Refining an antibody Fv against a MerR-type domain

The binder covers a largely helical, arginine-rich surface of a bacterial HTH MerR-type domain-containing protein. All structures and binding effects here are computed predictions, not measurements.

Target: MYAGGVLKRINGLTYDRLTYFVRAGYVRPKKIKRESLYYNDFSEEDVQLIKRAWRFISHHNVRTRAAFKRARKEGEDKQLSLNLR

Starting Fv: VH: EVQLQQFGAELVKPGASVKISCKASGYTFTSYDMDWVKQSHGKSLEWIGDIFPSDDQPVYNQKFKGKATLTVDKSSSTAYMELRSLTSEDTAIYYCAREDGKSLDHWGQGTSVTVSS VL: DIVMTQSPSSLSVSAGEKVTMSCKSSQSLLFFGNGKDWLAWYQQKPGQPPKLLISGVSTRESGVPDRFTGSGSGTDFTLTISSVQAEDLAVYYCQNYDDDTFTFGAGTKLELK

Predicted complex (target, then binder):
């Protein structure tokens, strides 16, 4: 999923915010070359991470680093719960 | 070249407010957090808060909630900090700094705020 | 909140000497999944703003001389200047990039004898 798709799925997220998340290394999408241009291809896991982090940022005024730390922990806890059944 | 321009001095009375500016150039202003840092004479640095210009989303150090208000003007690439209800404890140098997500990689020259009766 | 403790508070050395200064955090500093601690060092010369020297514990910023070396892990970090020069006279601050705040140490002042 390219940046435009991510922005459509996550209300209030700006292109500048998404670009910042990638540049700062909070999310590491796959780079894809297409017609001499490079695009970020976001996985479903990337999109869910960004969505959780953006909720902390936009609704709870959490700093970006803390938001992604919490968002990764939330995803990890969900995976651990699934593994335990 | 990344530059953050601040003006050097403000003399204000107790109980008043002051609004200081930080004009950014040499980078995409809307793509980086802008941070504010206080330095009292003979003391260390204190982080006040940051703001992301593209969405006007400020975050504050709890110590400075109610004291500082962070805003931006995207059209002029300028960040602002307003300090209210000034006391002698607010006498300090106030820096703006660009955040790269990991550190404060570029700093303004600072604005000296002096609160005197 | 994470407390950053710097030692010593000041150093007085001769030009050309090796200098090591310490920064300790009250909690381990971790970066997302790669195990890197999240610590920066700043240099502040008299009458100037702070200047970023080192990020990510050990990564020198562009234009920072090779004599500056950052190291450490967990809660214990050091800044080393291998051969001090007159232009290195400054206060050095460590800083964590914590979840909720940036927290700075109180600084180490470097002076020449």
């Amino acid at each position: 999923m390219y940046a435009g798709g991510v922005l459509k799925r996550i209300n209030g997220l700006t292109y500048d915010r998404l670009t910042y998340f990638v540049r700062a290394g909070y999310v590491r999408p796959k780079k894809i070359k297409r017609e001499s241009l490079y695009y970020n291809d976001f996985s479903e896991e990337d999109v869910q991470l960004i969505k959780r982090a953006w909720r902390f940022i936009s609704h709870h005024n959490v700093r970006t680093r803390a938001a992604f730390k919490r968002a990764r922990k939330e995803g990890e806890d969900k995976q651990l719960s699934l593994n335990l059944r | 070249e990344v530059q953050l321009q601040q003006f050097g001095a403000e003399l204000v009375k107790p109980g008043a407010s002051v609004k200081i500016s930080c004009k950014a150039s040499g980078y995409t202003f809307t793509s980086y957090d802008m941070d504010w840092v206080k330095q009292s004479h003979g003391k260390s640095l204190e982080w006040i808060g940051d703001i992301f210009p593209s969405d006007d989303q400020p975050v504050y150090n709890q110590k400075f909630k109610g004291k500082a208000t962070l805003t931006v003007d995207k059209s002029s690439s300028t960040a602002y900090m307003e300090l209210r209800s000034l006391t002698s404890e607010d006498t300090a140098i106030y820096y703006c700094a660009r955040e790269d997500g990991k550190s404060l990689d570029h700093w303004g020259q600072g604005t000296s705020v002096t609160v005197s009766s | 909140d994470i407390v950053m403790t710097q030692s010593p508070s000041s150093l007085s050395v001769s030009a050309g000497e090796k200098v090591t200064m310490s920064c300790k955090s009250s909690q381990s500093l971790l970066f997302f999944g790669n195990g890197k601690d999240w610590l920066a060092w700043y240099q502040q010369k008299p009458g100037q703003p702070p200047k970023l020297l080192i990020s990510g514990v050990s990564t020198r910023e562009s234009g920072v001389p090779d004599r500056f070396t950052g190291s450490g892990s967990g809660t214990d970090f050091t800044l080393t200047i291998s051969s001090v020069q007159a232009e290195d006279l400054a206060v050095y601050y460590c800083q964590n990039y914590d979840d909720d705040t940036f927290t700075f140490g109180a600084g180490t002042k470097l002076e020449l004898k």

Numbering is sequential along each chain. Binder residues are marked VH or VL, and unmarked ones are the target's. Each step modifies the parent, the best design so far.

1. If we make VH G101→R + VL F102→L, do we lose affinity? Yes, predicted affinity falls. In CDR-H3, the glycine's backbone hydrogen bond to Y26 disappears, and arginine finds no steady partner on this positive surface. In CDR-L3, leucine only grazes R63, where phenylalanine rested, and VH E99 loses its salt bridge to R63. We keep the parent.

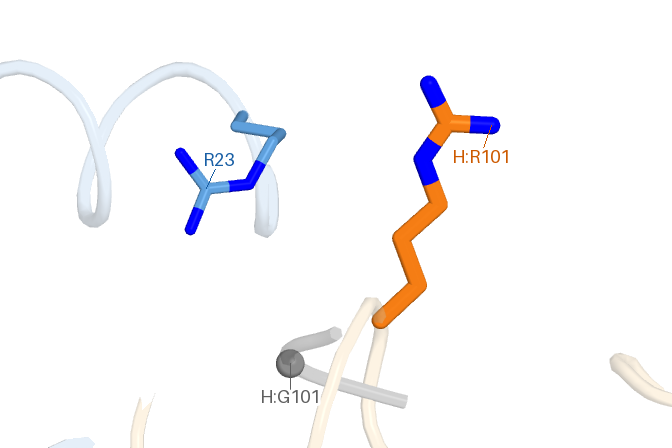
VH G101→R near R23, with the old binder laid onto the new pose; close-ups show old side chains gray, new ones orange and target residues blue. Throughout, dashed lines are the polar contacts of just the one model drawn; only those that persist from model to model count as bonds in the text.

2. Is VH Q57→L + D100→E + G101→Q an upgrade? No, the prediction is more of a sidegrade. In CDR-H2, leucine trades hydrogen bonds with I57 and N61 for contact with W54 and S58. In CDR-H3, the longer acid reaches R23, and glutamine bonds to R23's backbone instead of Y26. Gains and losses seem to cancel, and the parent stays.

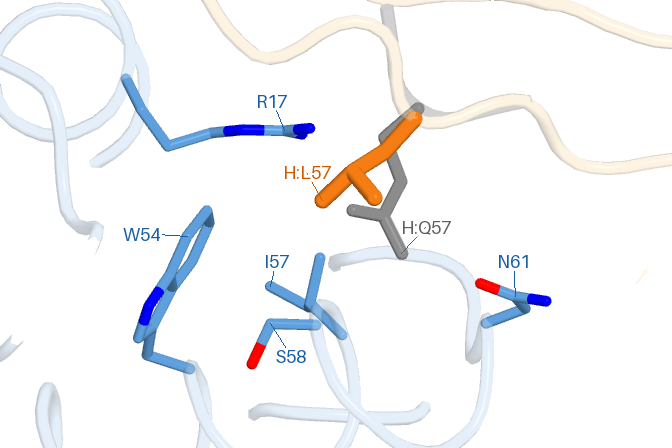
VH Q57→L with R17, W54, I57, S58 and N61.

3. Can we order VH S31→G + E99→D without worrying about losing binding? Yes, binding is predicted to improve. Glycine in CDR-H1 gives up serine's hydrogen bond to D16 but keeps the backbone bond to R23. The shorter CDR-H3 acid leaves R63 and hydrogen-bonds to Y20, perhaps seating the loop better. Both replacements go forward.

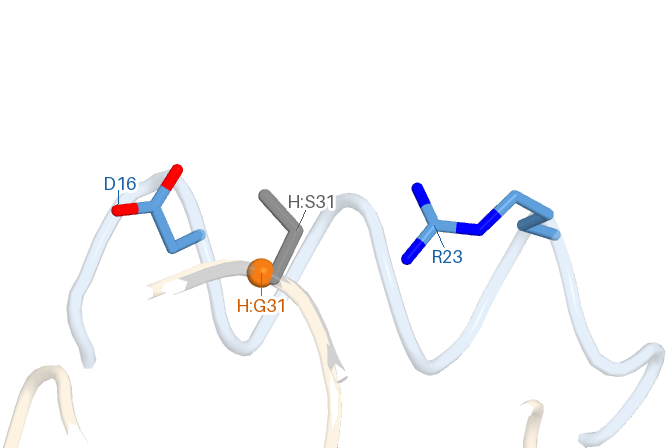
VH S31→G with D16 and R23.

4. Is VH Q57→N + VL Y97→T + D98→Y bad news for binding? Yes, predicted binding suffers. VH position 57 remains marginal. In CDR-L3, threonine bonds through its backbone to R65 rather than R63, while the new tyrosine merely leans on K69, where aspartate formed salt bridges with R65 and K69. Losing that charge is a plausible cost. The parent stands.

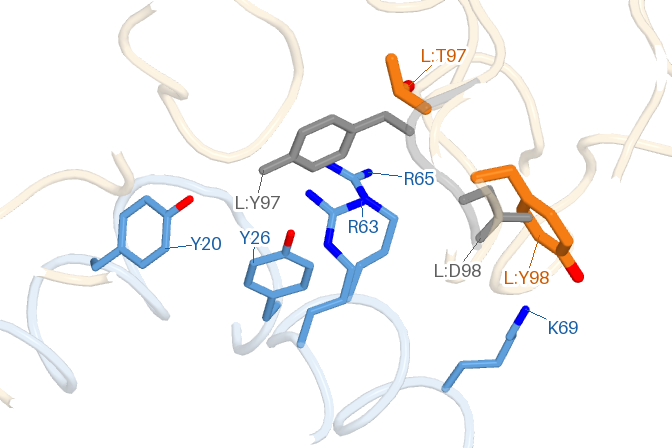
VL D98→Y + Y97→T with Y20, Y26, R63, R65 and K69.

5. After VH Y32→F + P58→G + G101→S, how well does this binder bind? Probably about as well as before, by prediction. Phenylalanine in CDR-H1 still lies against R23, suggesting the hydroxyl is dispensable, and VH position 58 still only brushes N61. Serine touches Y20 but lacks glycine's backbone bonds to Y20 and Y26. Nothing is carried forward.

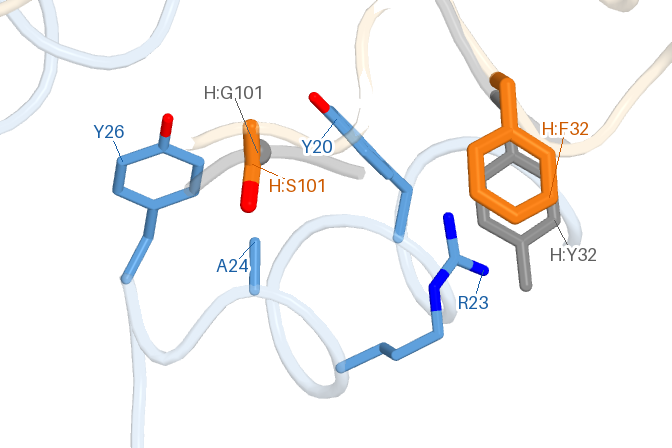
VH G101→S + Y32→F with Y20, R23, A24 and Y26.

6. Would ordering VH G31→S + Q57→K + S103→T give us a better binder than we have now? No, a worse one is predicted. Serine regains its bond to D16, lysine settles against S58, and VH position 103 still has no steady contact. Elsewhere, VH D99 loses its backbone bond to Y20 and VL D98 its bridge to R65, which may outweigh the gains. We keep the parent.

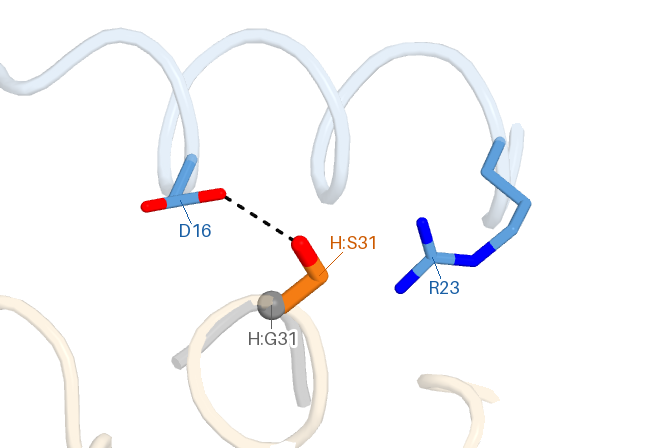
VH G31→S with D16 and R23.

7. If we make VH Y32→D + D99→E + G101→N, do we lose affinity? Yes, modelled affinity drops. Aspartate replaces the ring against R23 with a salt bridge, but glutamate scarcely reaches Y20 and asparagine loses glycine's backbone bonds. VH D33 also releases Y20, so the hydrogen bonding around that tyrosine comes apart, a likely cause. The parent remains.

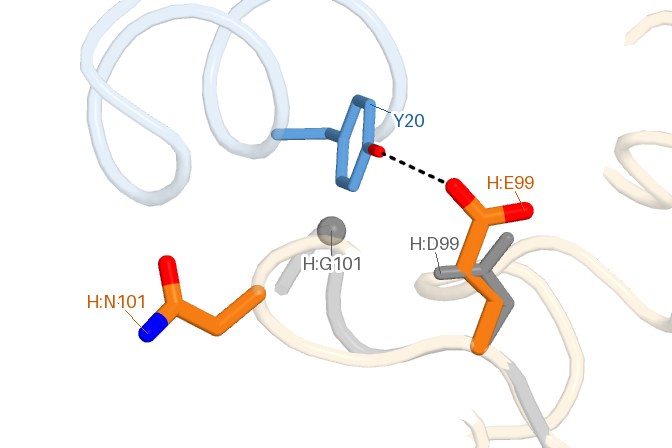
VH G101→N + D99→E near Y20, with the old binder laid onto the new pose.

8. Is VH D33→N + D55→G + VL Y97→W an upgrade? No, it is a large predicted downgrade. Asparagine in CDR-H1 loses the hydrogen bond to Y20, glycine in CDR-H2 abandons the salt bridge to R17, and VH S54 leaves T14 and D16. Tryptophan does lie along R63 and R65, but apparently cannot make up for the missing acids. We keep the parent.

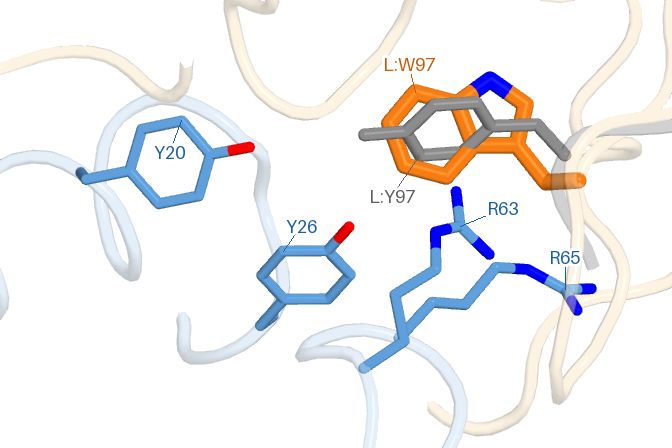
VL Y97→W with Y20, Y26, R63 and R65.

9. Can we order VL F32→K + W38→Y + F102→L without fear of losing binding? Yes, computed binding improves. In CDR-L1, lysine drops phenylalanine's contact with R72, which VL F31 takes over. The smaller ring at VL position 38 meets Y26 as well as R65, and VL N34 gains a bond to G25's backbone. Leucine retains contact with R63. It also appeared in step 1, so the rearranged CDR-L1 is the likelier source of the gain. This becomes the parent.

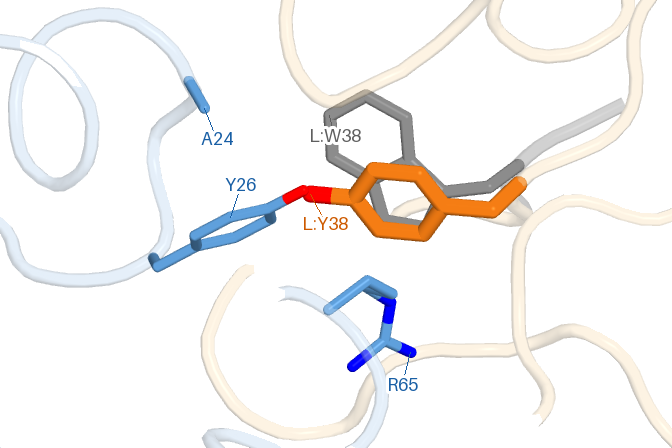
VL W38→Y with A24, Y26 and R65.

10. Is VH T30→D + D55→Q bad news for binding? Yes, predicted binding suffers badly. Threonine in CDR-H1 hydrogen-bonded to D16, whereas aspartate puts like charges together. Glutamine gives up the R17 salt bridge, and VH F52 slips off D16 and Y20. VH D33 picks up R17, but the patch seems disrupted. Neither replacement is kept.

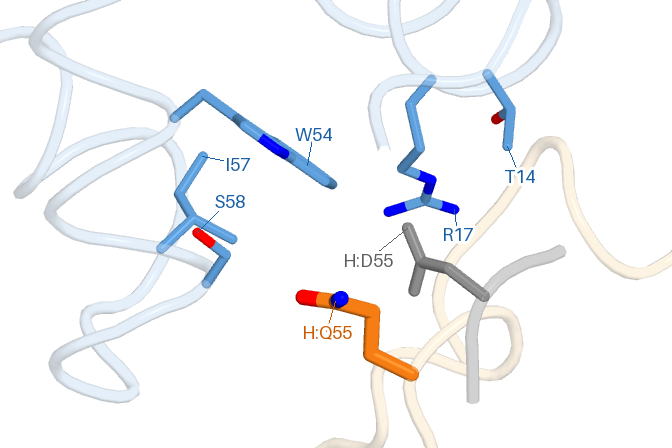
VH D55→Q with T14, R17, W54, I57 and S58.

11. After VH Y32→D + F52→L + Q57→L, how well does this binder bind? Much less well, the prediction says. Aspartate again pairs with R23, and VH L57 swaps hydrogen bonds for contact with W54. The CDR-H2 phenylalanine spanned D16, R17 and Y20, but leucine reaches only R17, and neighboring bonds to T14 and D16 vanish. A broad ring probably suits this spot. The parent stays.

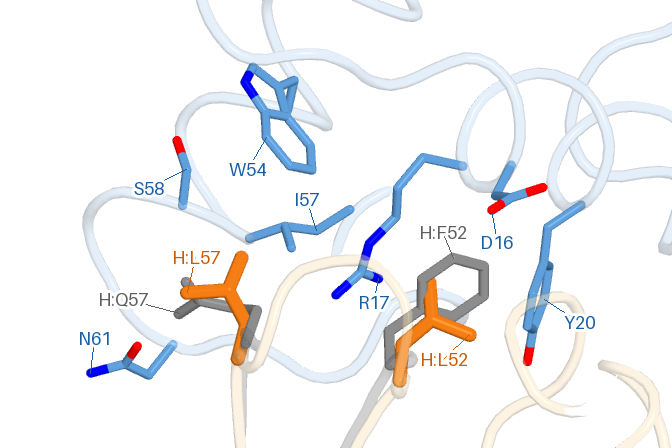
VH Q57→L + F52→L with D16, R17, Y20, W54, I57, S58 and N61.

12. Would ordering VL F31→Y + D37→N + D99→G give us a better binder? Yes, a better one is predicted. The CDR-L1 tyrosine keeps phenylalanine's contacts with Y26, R65, F68 and R72, and adds a hydrogen bond to Y26's backbone, which may explain the gain. VL position 37 has no steady contact either way, and glycine in CDR-L3 preserves the backbone bond to R63. All three go forward.

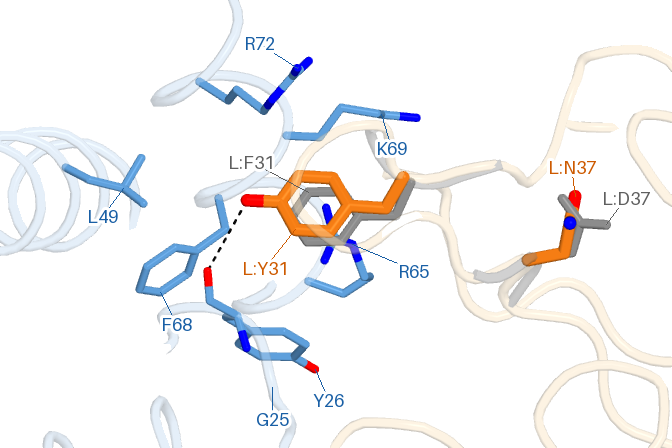
VL F31→Y + D37→N with G25, Y26, L49, R65, F68, K69 and R72.

13. If we make VL Y97→V + D98→Y + D100→N, do we lose affinity? Yes, predicted affinity falls steeply. Valine hardly reaches R63 and R65, which tyrosine covered. Removing the CDR-L3 acids erases their salt bridges to R65, K69 and R70. The newcomers touch V62, A66, R65 and K69, but that seems a poor substitute for charge pairing. The parent stands.

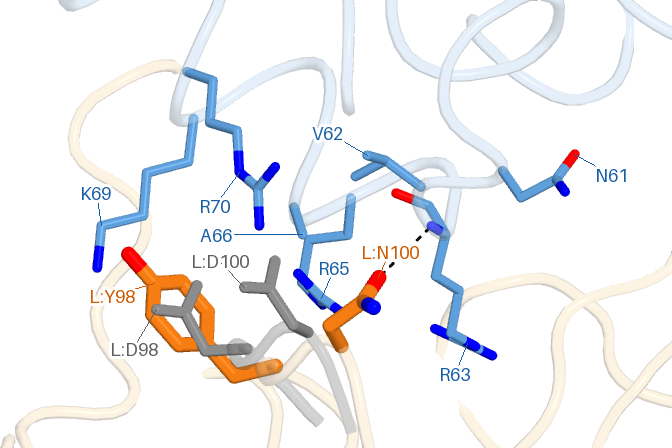
VL D100→N + D98→Y with N61, V62, R63, R65, A66, K69 and R70.

14. Is VH T30→N + G101→V + VL L102→E an upgrade? No, a predicted downgrade. Glutamate adds a salt bridge to R63, but asparagine loses threonine's bond to D16. Valine nestles against Y20 and A24 and keeps the backbone bond to Y26, yet both it and VH D99 stop bonding to Y20, possibly the greater cost. We keep the parent.

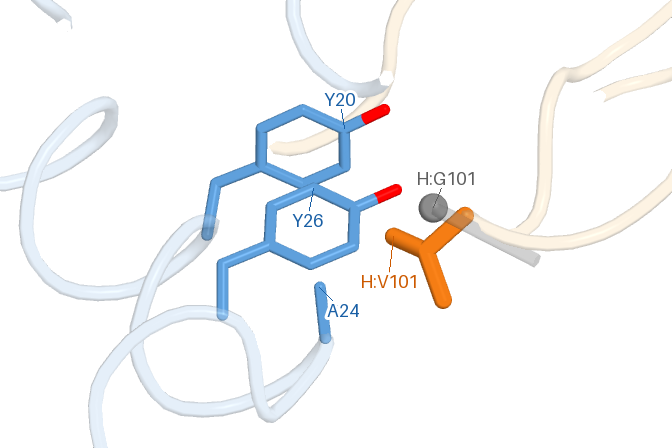
VH G101→V with Y20, A24 and Y26.

15. Can we order VH S54→R + D99→S + VL D100→N without worry? No, binding is predicted to drop sharply. The original residues held T14, Y20 and R70, respectively. The variant cannot be placed reliably, so its contacts offer no explanation, though adding positive charge while removing acids plausibly suits this basic surface poorly. The parent remains.

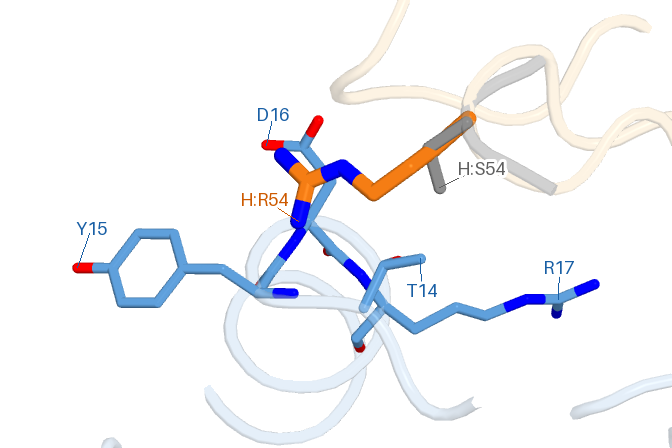
VH S54→R with T14, Y15, D16 and R17, the variant laid onto the earlier design's pose.

The best design comes from step 12 and includes steps 3 and 9. It has a confidently modelled interface and is predicted to bind far better than the start.

Final Fv: VH: EVQLQQFGAELVKPGASVKISCKASGYTFTGYDMDWVKQSHGKSLEWIGDIFPSDDQPVYNQKFKGKATLTVDKSSSTAYMELRSLTSEDTAIYYCARDDGKSLDHWGQGTSVTVSS VL: DIVMTQSPSSLSVSAGEKVTMSCKSSQSLLYKGNGKNYLAWYQQKPGQPPKLLISGVSTRESGVPDRFTGSGSGTDFTLTISSVQAEDLAVYYCQNYDGDTLTFGAGTKLELK

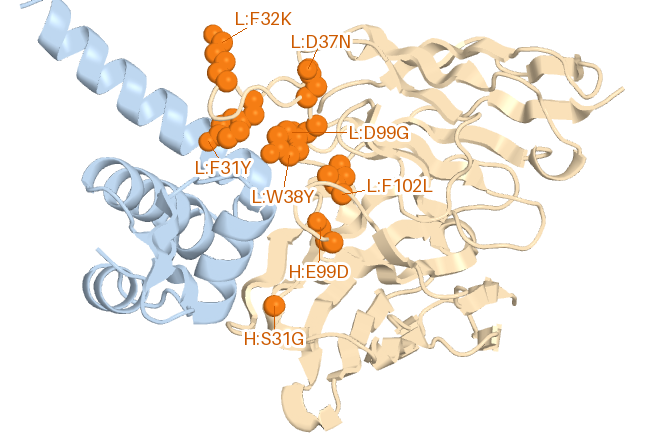
The final complex, target pale blue and binder pale orange, with side chains that differ from the start as orange spheres.

What does this target want? Replacements came in groups, so individual roles are inferred. The predictions favor acids at VH 55 for R17 and at VL 98 and 100 for R65, K69 and R70. Around Y20, they favor aspartates at VH 33 and 99, phenylalanine at VH 52 and glycine at VH 101. Small hydroxyl side chains at VH 30 and 54 suit D16 and T14, a ring at VH 32 suits R23, and tyrosines at VL 31, 38 and 97 cover Y26, R63 and R65.

They argue against stripping those acids, shrinking VH F52, placing an acid beside D16, or buying a new salt bridge at the expense of the hydrogen bonds to Y20.